Ranking variants of a minibinder against AcrA

The target is the multidrug efflux pump subunit AcrA from Crossiella.

Target sequence: MNEPSASERYRAITGQVDEAVRRMQKVDAERAKELSEVVRQAKARHEKAERQLEETEADLKESWREVGNLFYDERWFQMKPLPKPMLPADGLSMEQRTARIKAAQTALEELLRKRGGLIRRRD

Starting binder sequence: SNDEEDERIGEPLVEFLKGSVDLLKAMAKHSGGSPKLDRLISIVEEALEAAINWDLERVLELIEEFLEV

Predicted starting complex, target first:
Amino acid sequence: MNEPSASERYRAITGQVDEAVRRMQKVDAERAKELSEVVRQAKARHEKAERQLEETEADLKESWREVGNLFYDERWFQMKPLPKPMLPADGLSMEQRTARIKAAQTALEELLRKRGGLIRRRD
Amino acid sequence: SNDEEDERIGEPLVEFLKGSVDLLKAMAKHSGGSPKLDRLISIVEEALEAAINWDLERVLELIEEFLEV
């Protein structure tokens, strides 16, 4: 009387399978979305790091160009005994390392300008 | 006459060269290295040795080489 027919049991089983497939597809979609966000964030960090390295290299090249210009007519300048080496830069950020290089460049500029022999552009 | 202490450029020159080596090595570690960075590091290390040996002309040659990489 209340027992389902074979046809009714078949439809119930098929419906349960359909629901399980839909739940699995939803989980997979959520996981794909999460993974896509992780990839996007990793790409953004990588691109930022690449830009920072390019900028750092360009700054260093410019510092070297400026230092080379300071020494153009000083090729025969005789240097005094050199100081002790700077301490290792362990733990310094790229910005801190750049700042130390800029400080050394500025010190060179001040010493060489005091001699009055530096080559400068003038308006 | 000249004040010998006012004409000492060796200290900031060595600081500039050592700072450049430190920066380039940090960039190589950060990026996983490259032939370009390896070449730049080699140039600066040679320039530092030239500066220690009072060979300013060699330092200037290496600056030009650095700029061409």

All structures and binding outcomes here are computed predictions, not measurements.

1. Should we expect H30->A, in the binder's first helix, to boost binding? Result: No, expect little change. H30 rests against target L53 and M94, which the shorter alanine only grazes, so these contacts seem dispensable. The starting design remains the parent, the best design so far, on which the next trial builds.

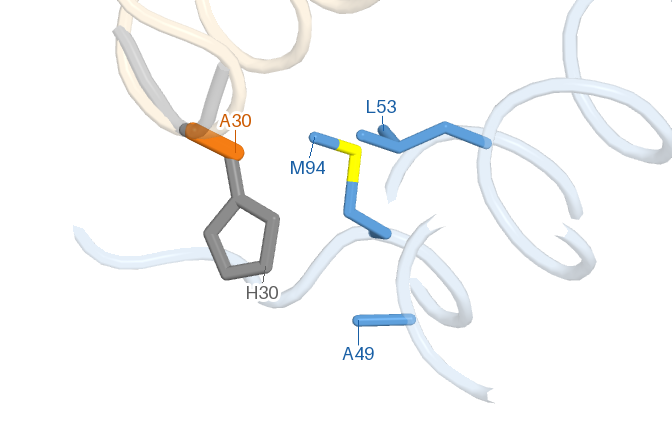
H30->A near target L53 and M94, with the old side chain gray, the new one orange and target residues blue. These views use one predicted model apiece and draw its polar contacts as dashes; the description keeps to bonds found in a majority of the models.

2. If the parent acquires R8->Q and A26->Q in helix 1 and I52->V in helix 2, which way does binding move? Result: Probably nowhere; the prediction stays flat. Q8 settles against target L111, and Q26 reaches target M94 and hydrogen-bonds to R97, while the smaller V52 draws back from target L82. These changes may offset one another or each matter little. The parent stays.

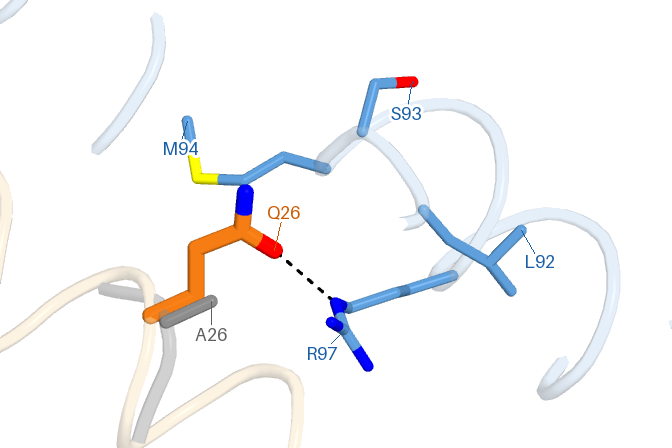
A26->Q beside target M94 and R97.

3. Is D6->S, early in helix 1, an improvement or a regression? Result: A predicted improvement, and the new parent. D6 has no lasting contact, whereas serine lies against target F77 and M79. Binder W54 also gains target F77, though a few contacts elsewhere lapse. A small, neutral side chain probably suits this hydrophobic loop patch better than a carboxylate, which is costly to remove from water.

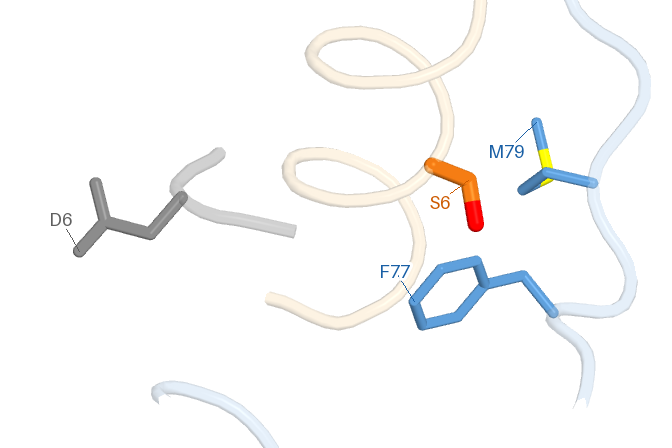
D6->S beside target F77 and M79, with the old binder laid onto the new pose.

4. How does M27->I, in helix 1, look for binding? Result: Poor; predicted binding deteriorates, so M27 stays. Methionine spans target L53, T56, E57 and M94, and isoleucine keeps all but E57. Binder L60 also loses target G68. Both side chains are hydrophobic, so the long, flexible shape of methionine may be what fits here.

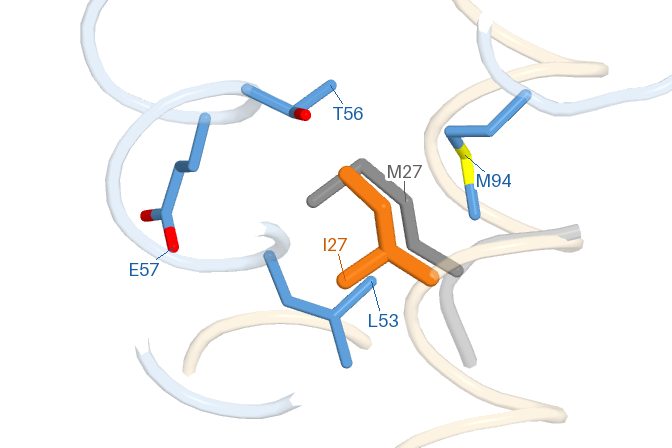
M27->I among target L53, T56, E57 and M94.

5. Is the variant with V44->M and I52->Q in helix 2 and L62->R in helix 3 worth pursuing? Result: No, it is predicted to bind worse and is dropped. M44 still meets target W64, Q52 stays at the fringe, and R62 gives up leucine's faint touch on target W64. Binder W54 also slips off target F77. Added bulk or lost hydrophobic character could be responsible, but no single mutation can be blamed.

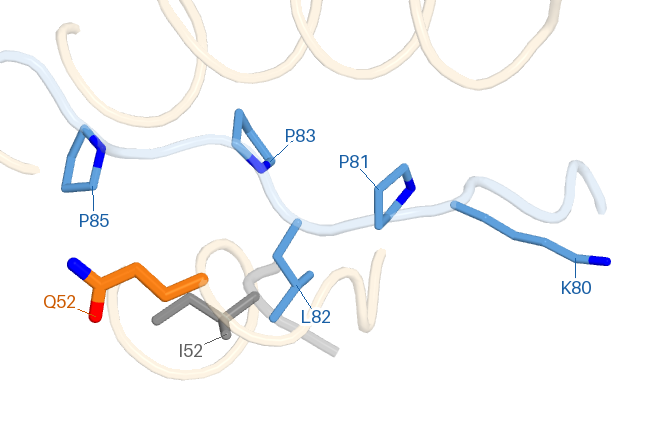
I52->Q near target P81, L82 and P85.

6. What happens to binding if we go with W54->F, in the loop between binder helices 2 and 3? Result: Predicted binding weakens, and the parent stays. Tryptophan lies against target F77, Q78 and M79 and hydrogen-bonds to the F77 backbone. Phenylalanine, whose ring has no donor, lies along target Q78 through P81 instead. Perhaps a bulky ring sits poorly against this target loop without that bond.

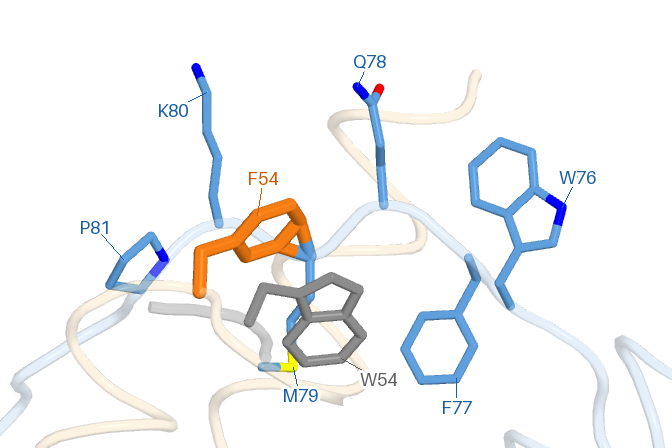
W54->F along target W76 through P81.

7. Should we expect V44->A, in helix 2, to boost binding? Result: No, expect about the same. Alanine keeps valine's contact with target W64, and binder A47 now reaches that ring too, possibly making up for the lost bulk. The parent is unchanged.

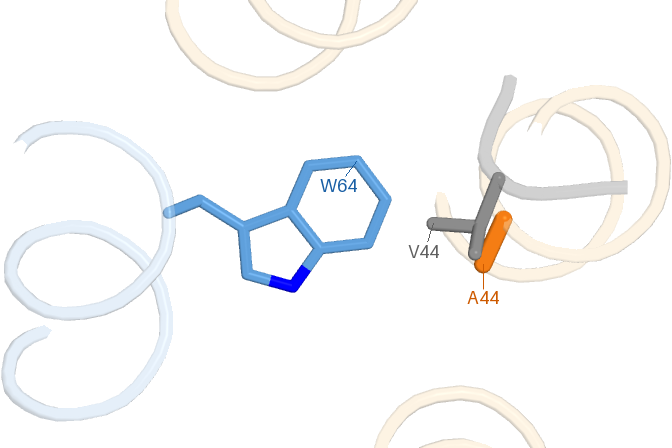
V44->A next to target W64.

8. Suppose the parent acquires A26->I in helix 1: which way does binding move? Result: It is predicted to stay level, so A26 remains. Isoleucine adds target M94 to alanine's contact with R97, and binder D22 forms a salt bridge with that arginine, while binder W54 loses target F77. As with glutamine in trial 2, a larger side chain here brings no evident benefit.

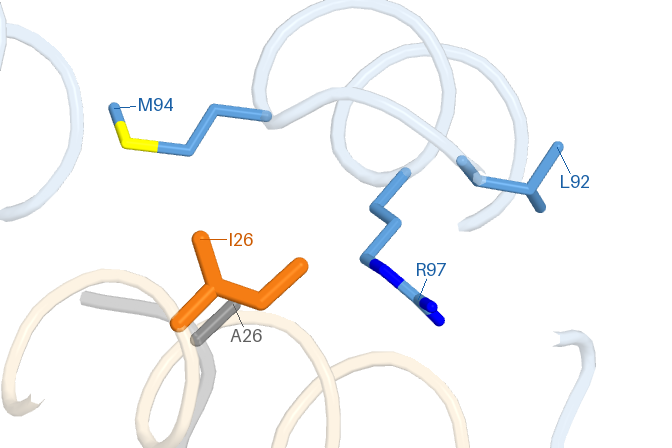
A26->I beside target L92, M94 and R97.

9. Is R8->E, in helix 1, an improvement or a regression over the parent? Result: A predicted regression, so R8 is kept. Glutamate preserves the contact with target L111 and adds a salt bridge to target R115. The contacts do not explain the decline, a reminder that a new charge pair guarantees nothing.

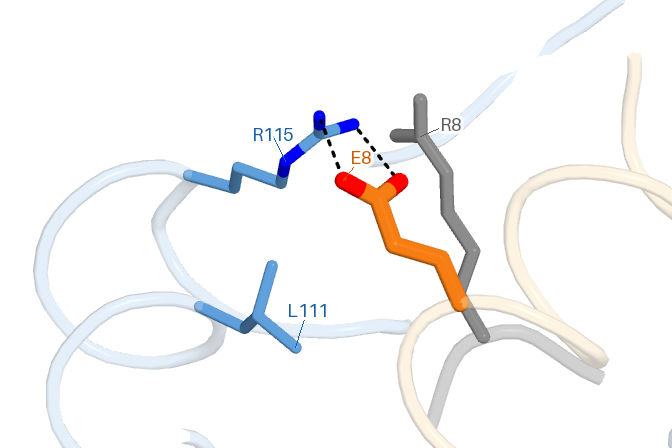
R8->E beside target L111 and R115.

10. How does G19->L, midway along helix 1, look for binding? Result: Poor; modelled binding falls, and the parent stands. Glycine only skims target I101, while leucine presses against both R100 and I101. Far away, binder W54 loses target F77, which suggests that the added bulk may nudge the binder out of position.

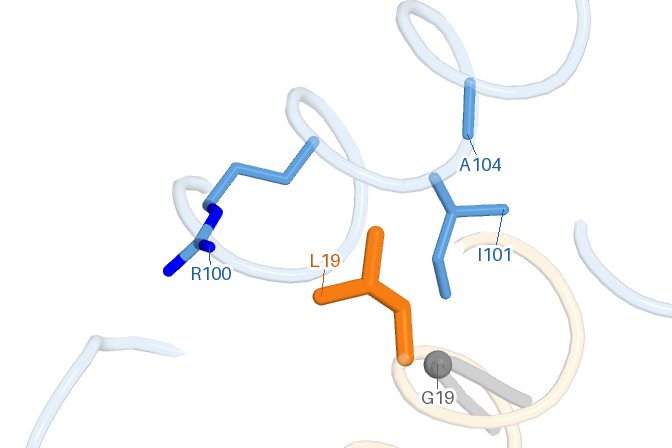
G19->L near target R100, I101 and A104.

11. Is the binder loop variant W54->G worth pursuing? Result: Yes, it is predicted to bind better and becomes the parent. Glycine gives up tryptophan's packing and hydrogen bond, merely brushing target M79, K80 and P81. However, binder S6 now hydrogen-bonds to the backbone of target K80, and binder L13 and L56 reach target M79 and F77, respectively. Removing the ring may let the target loop settle against other binder residues, which phenylalanine would still obstruct.

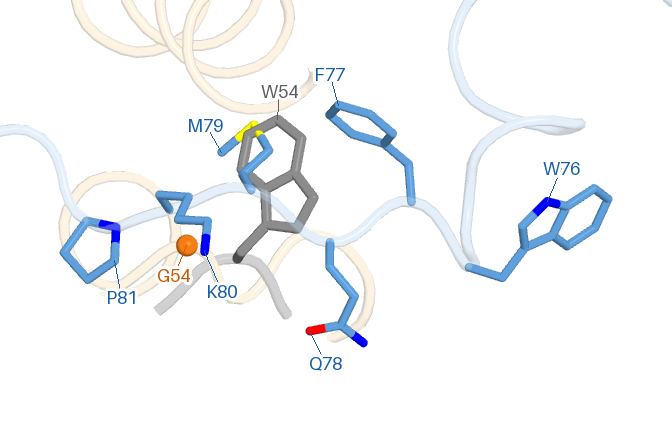
W54->G along target W76 through P81.

12. What happens to binding if we go with V44->A in this new parent? Result: Very little, according to the prediction. As in trial 7, alanine holds on to target W64 and binder A47 joins it, so valine's extra methyl groups appear unnecessary. The parent keeps V44.

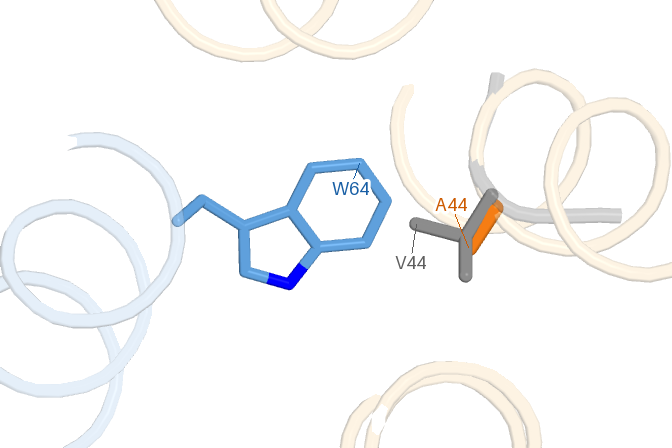
V44->A next to target W64.

13. Should we expect E11->R, in helix 1, to boost binding? Result: No, expect no real change, and the parent stays. Either side chain only grazes target L82, which probably explains why reversing the charge is tolerated. Elsewhere, binder I9 trades target F77 for L118, and binder K18 meets target P85.

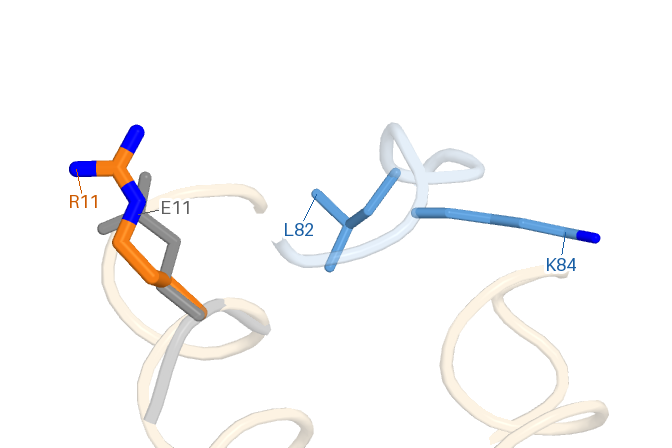
E11->R near target L82 and K84.

14. If the parent acquires S20->L in helix 1, which way does binding move? Result: Downward, the prediction says, so S20 stays. Serine hydrogen-bonds to target W64. Leucine touches target L60, W64 and I101 but cannot make that bond, and binder F66 and L67 lose target L60 and W64, respectively. This spot seems to need a small polar group despite its hydrophobic surroundings.

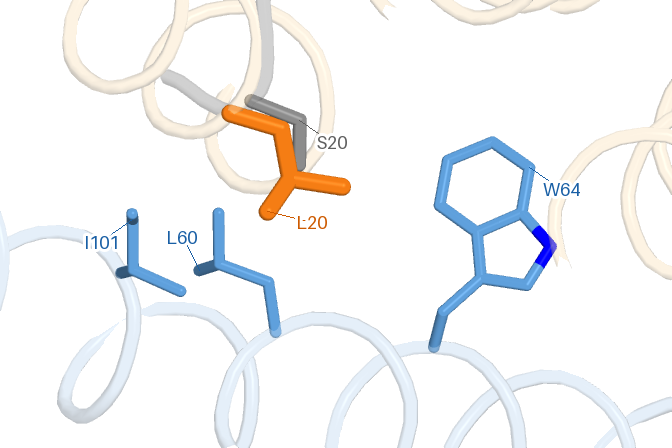
S20->L among target L60, W64 and I101.

15. Is the helix 1 combination of E11->K, L17->F and G19->S an improvement or a regression? Result: Neither; it is predicted to perform on par and is not kept. K11 remains peripheral, F17 takes over leucine's contact with target W64, and S19 meets target I101, while other contacts along the helix come and go. In this combination, position 19 accepts serine, perhaps because it is much smaller than leucine.

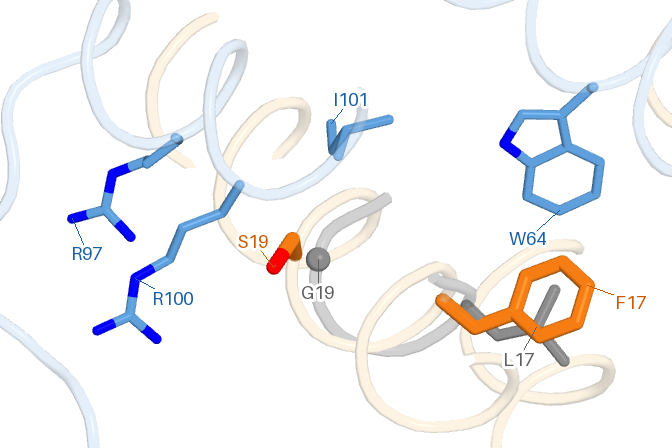
G19->S and L17->F near target W64, R97, R100 and I101.

16. How does L24->V, in helix 1, look for binding? Result: Unremarkable, with predicted binding about the same. The shorter valine nearly loses leucine's contact with target L60, and binder L67 leaves target W64. Neither contact seems critical, and the parent is retained.

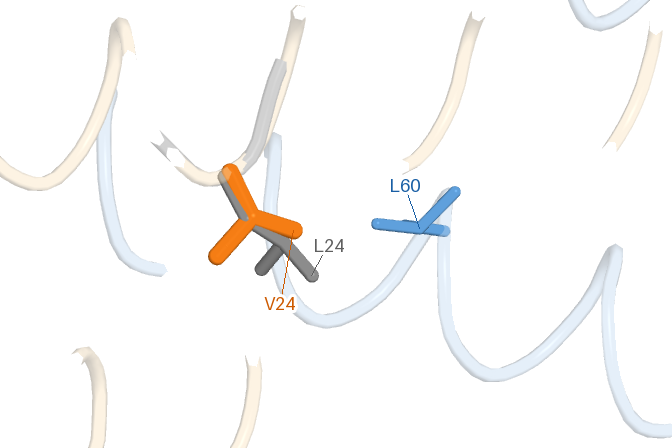
L24->V beside target L60.

17. Is the variant with F16->L and L23->V in helix 1 and L67->F in helix 3 worth pursuing? Result: No, it is expected to bind worse and is set aside. F16 touches target S63, W64, V67, I101 and Q105, of which leucine keeps only Q105. V23 loses target T56 and L60, while F67 keeps the same partners as leucine. Shrinking two central hydrophobic residues is the likely cause, though no mutation is tested alone.

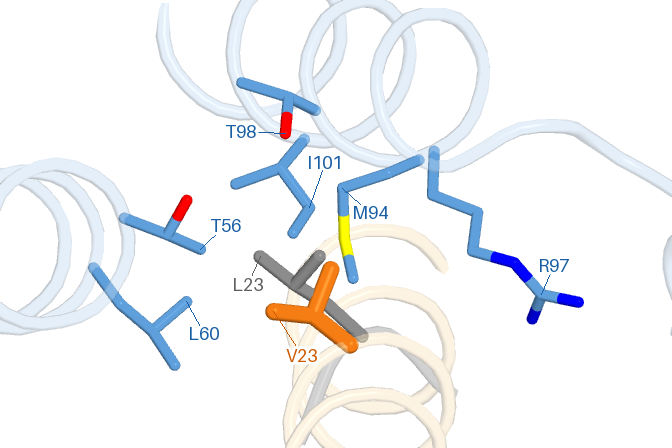
L23->V among target T56, L60, M94, R97 and I101.

18. What happens to binding if we go with I9->S, in helix 1? Result: Computed binding gets weaker, so I9 stays. Isoleucine nestles among target F71, F77 and L112, whereas serine meets only L111. The salt bridges from binder D3 and E5 to target K80 and R115 also vanish. A hydrophobic side chain here probably anchors the start of the helix.

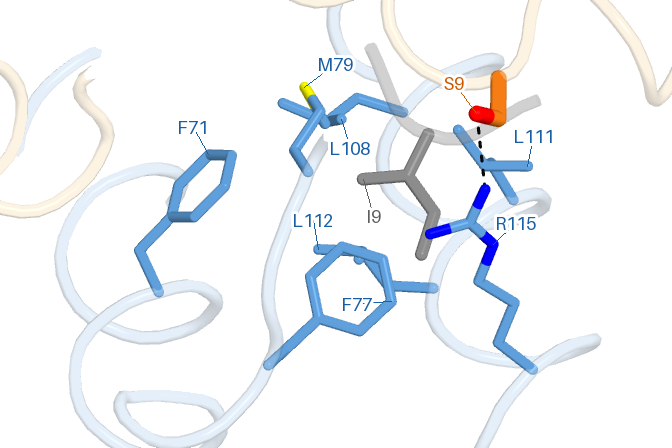
I9->S among target F71, F77, L111 and L112.

19. Should we expect E11->R and K18->A in helix 1, with V44->A in helix 2, to boost binding? Result: Yes, a boost is predicted, and this variant becomes the parent. Positions 11 and 18 hardly reach the target before or after, and A44 again shares target W64 with binder A47. Binder D22 gains a salt bridge to target R97 and binder L40 meets target E57, while binder L67 leaves target W64. Removing K18 might free D22, one helical turn away, to pair with the target. E11->R and V44->A are each neutral alone, but K18->A is never isolated, so the credit belongs to the combination.

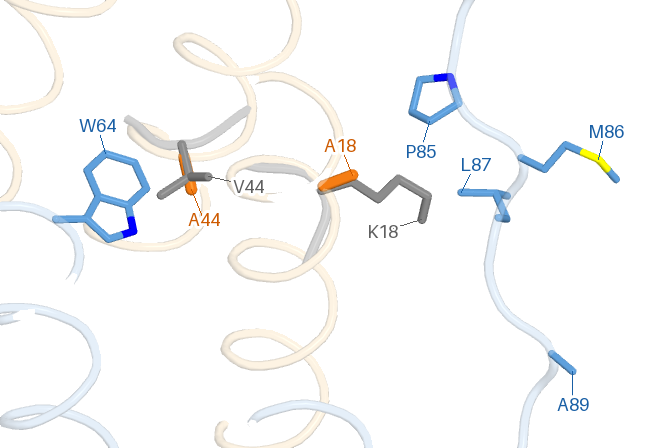
V44->A and K18->A with target W64, P85 and L87.

The best design overall comes from trial 19. It carries D6->S, E11->R, K18->A, V44->A and W54->G, has a confidently modelled interface, and is predicted to bind far better than the starting design.

Final binder sequence: SNDEESERIGRPLVEFLAGSVDLLKAMAKHSGGSPKLDRLISIAEEALEAAINGDLERVLELIEEFLEV

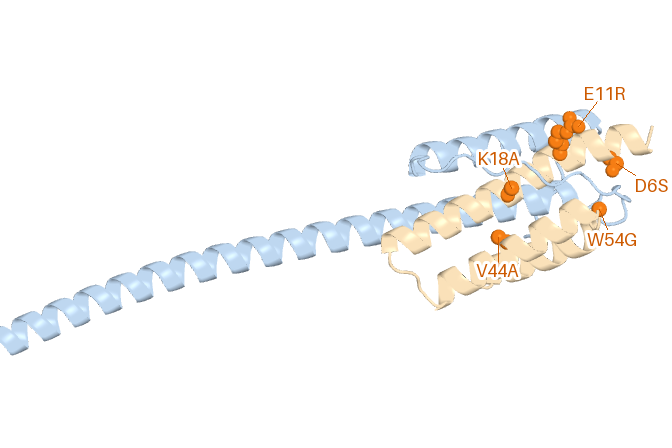
The whole final complex, with the target pale blue, the binder pale orange and side chains that differ from the start as orange spheres.

For this target, the predictions favor a hydrophobic face on binder helix 1: I9 against target F71 and L112, aromatic F16 against target W64, V67 and I101, L23 between target L60 and M94, and flexible M27 near target L53. Within that face, small, polar S20 hydrogen-bonds to target W64. Binder L17, A44, A47, I63 and F66 surround the same tryptophan, although the last three are untested.

Beside the target loop from F77 to P81, the predictions favor small residues, with serine at binder position 6 and glycine at 54. At the edges, binder D3, E5 and D22 pair with target K80, R115 and R97, respectively, while binder positions 11, 24, 26 and 30 tolerate the substitutions tried. The predictions argue against bulky leucine at 19 or 20, serine at 9, shrinking 16 and 23 together, isoleucine at 27, phenylalanine at 54 and glutamate at 8, even where such a mutation adds contacts.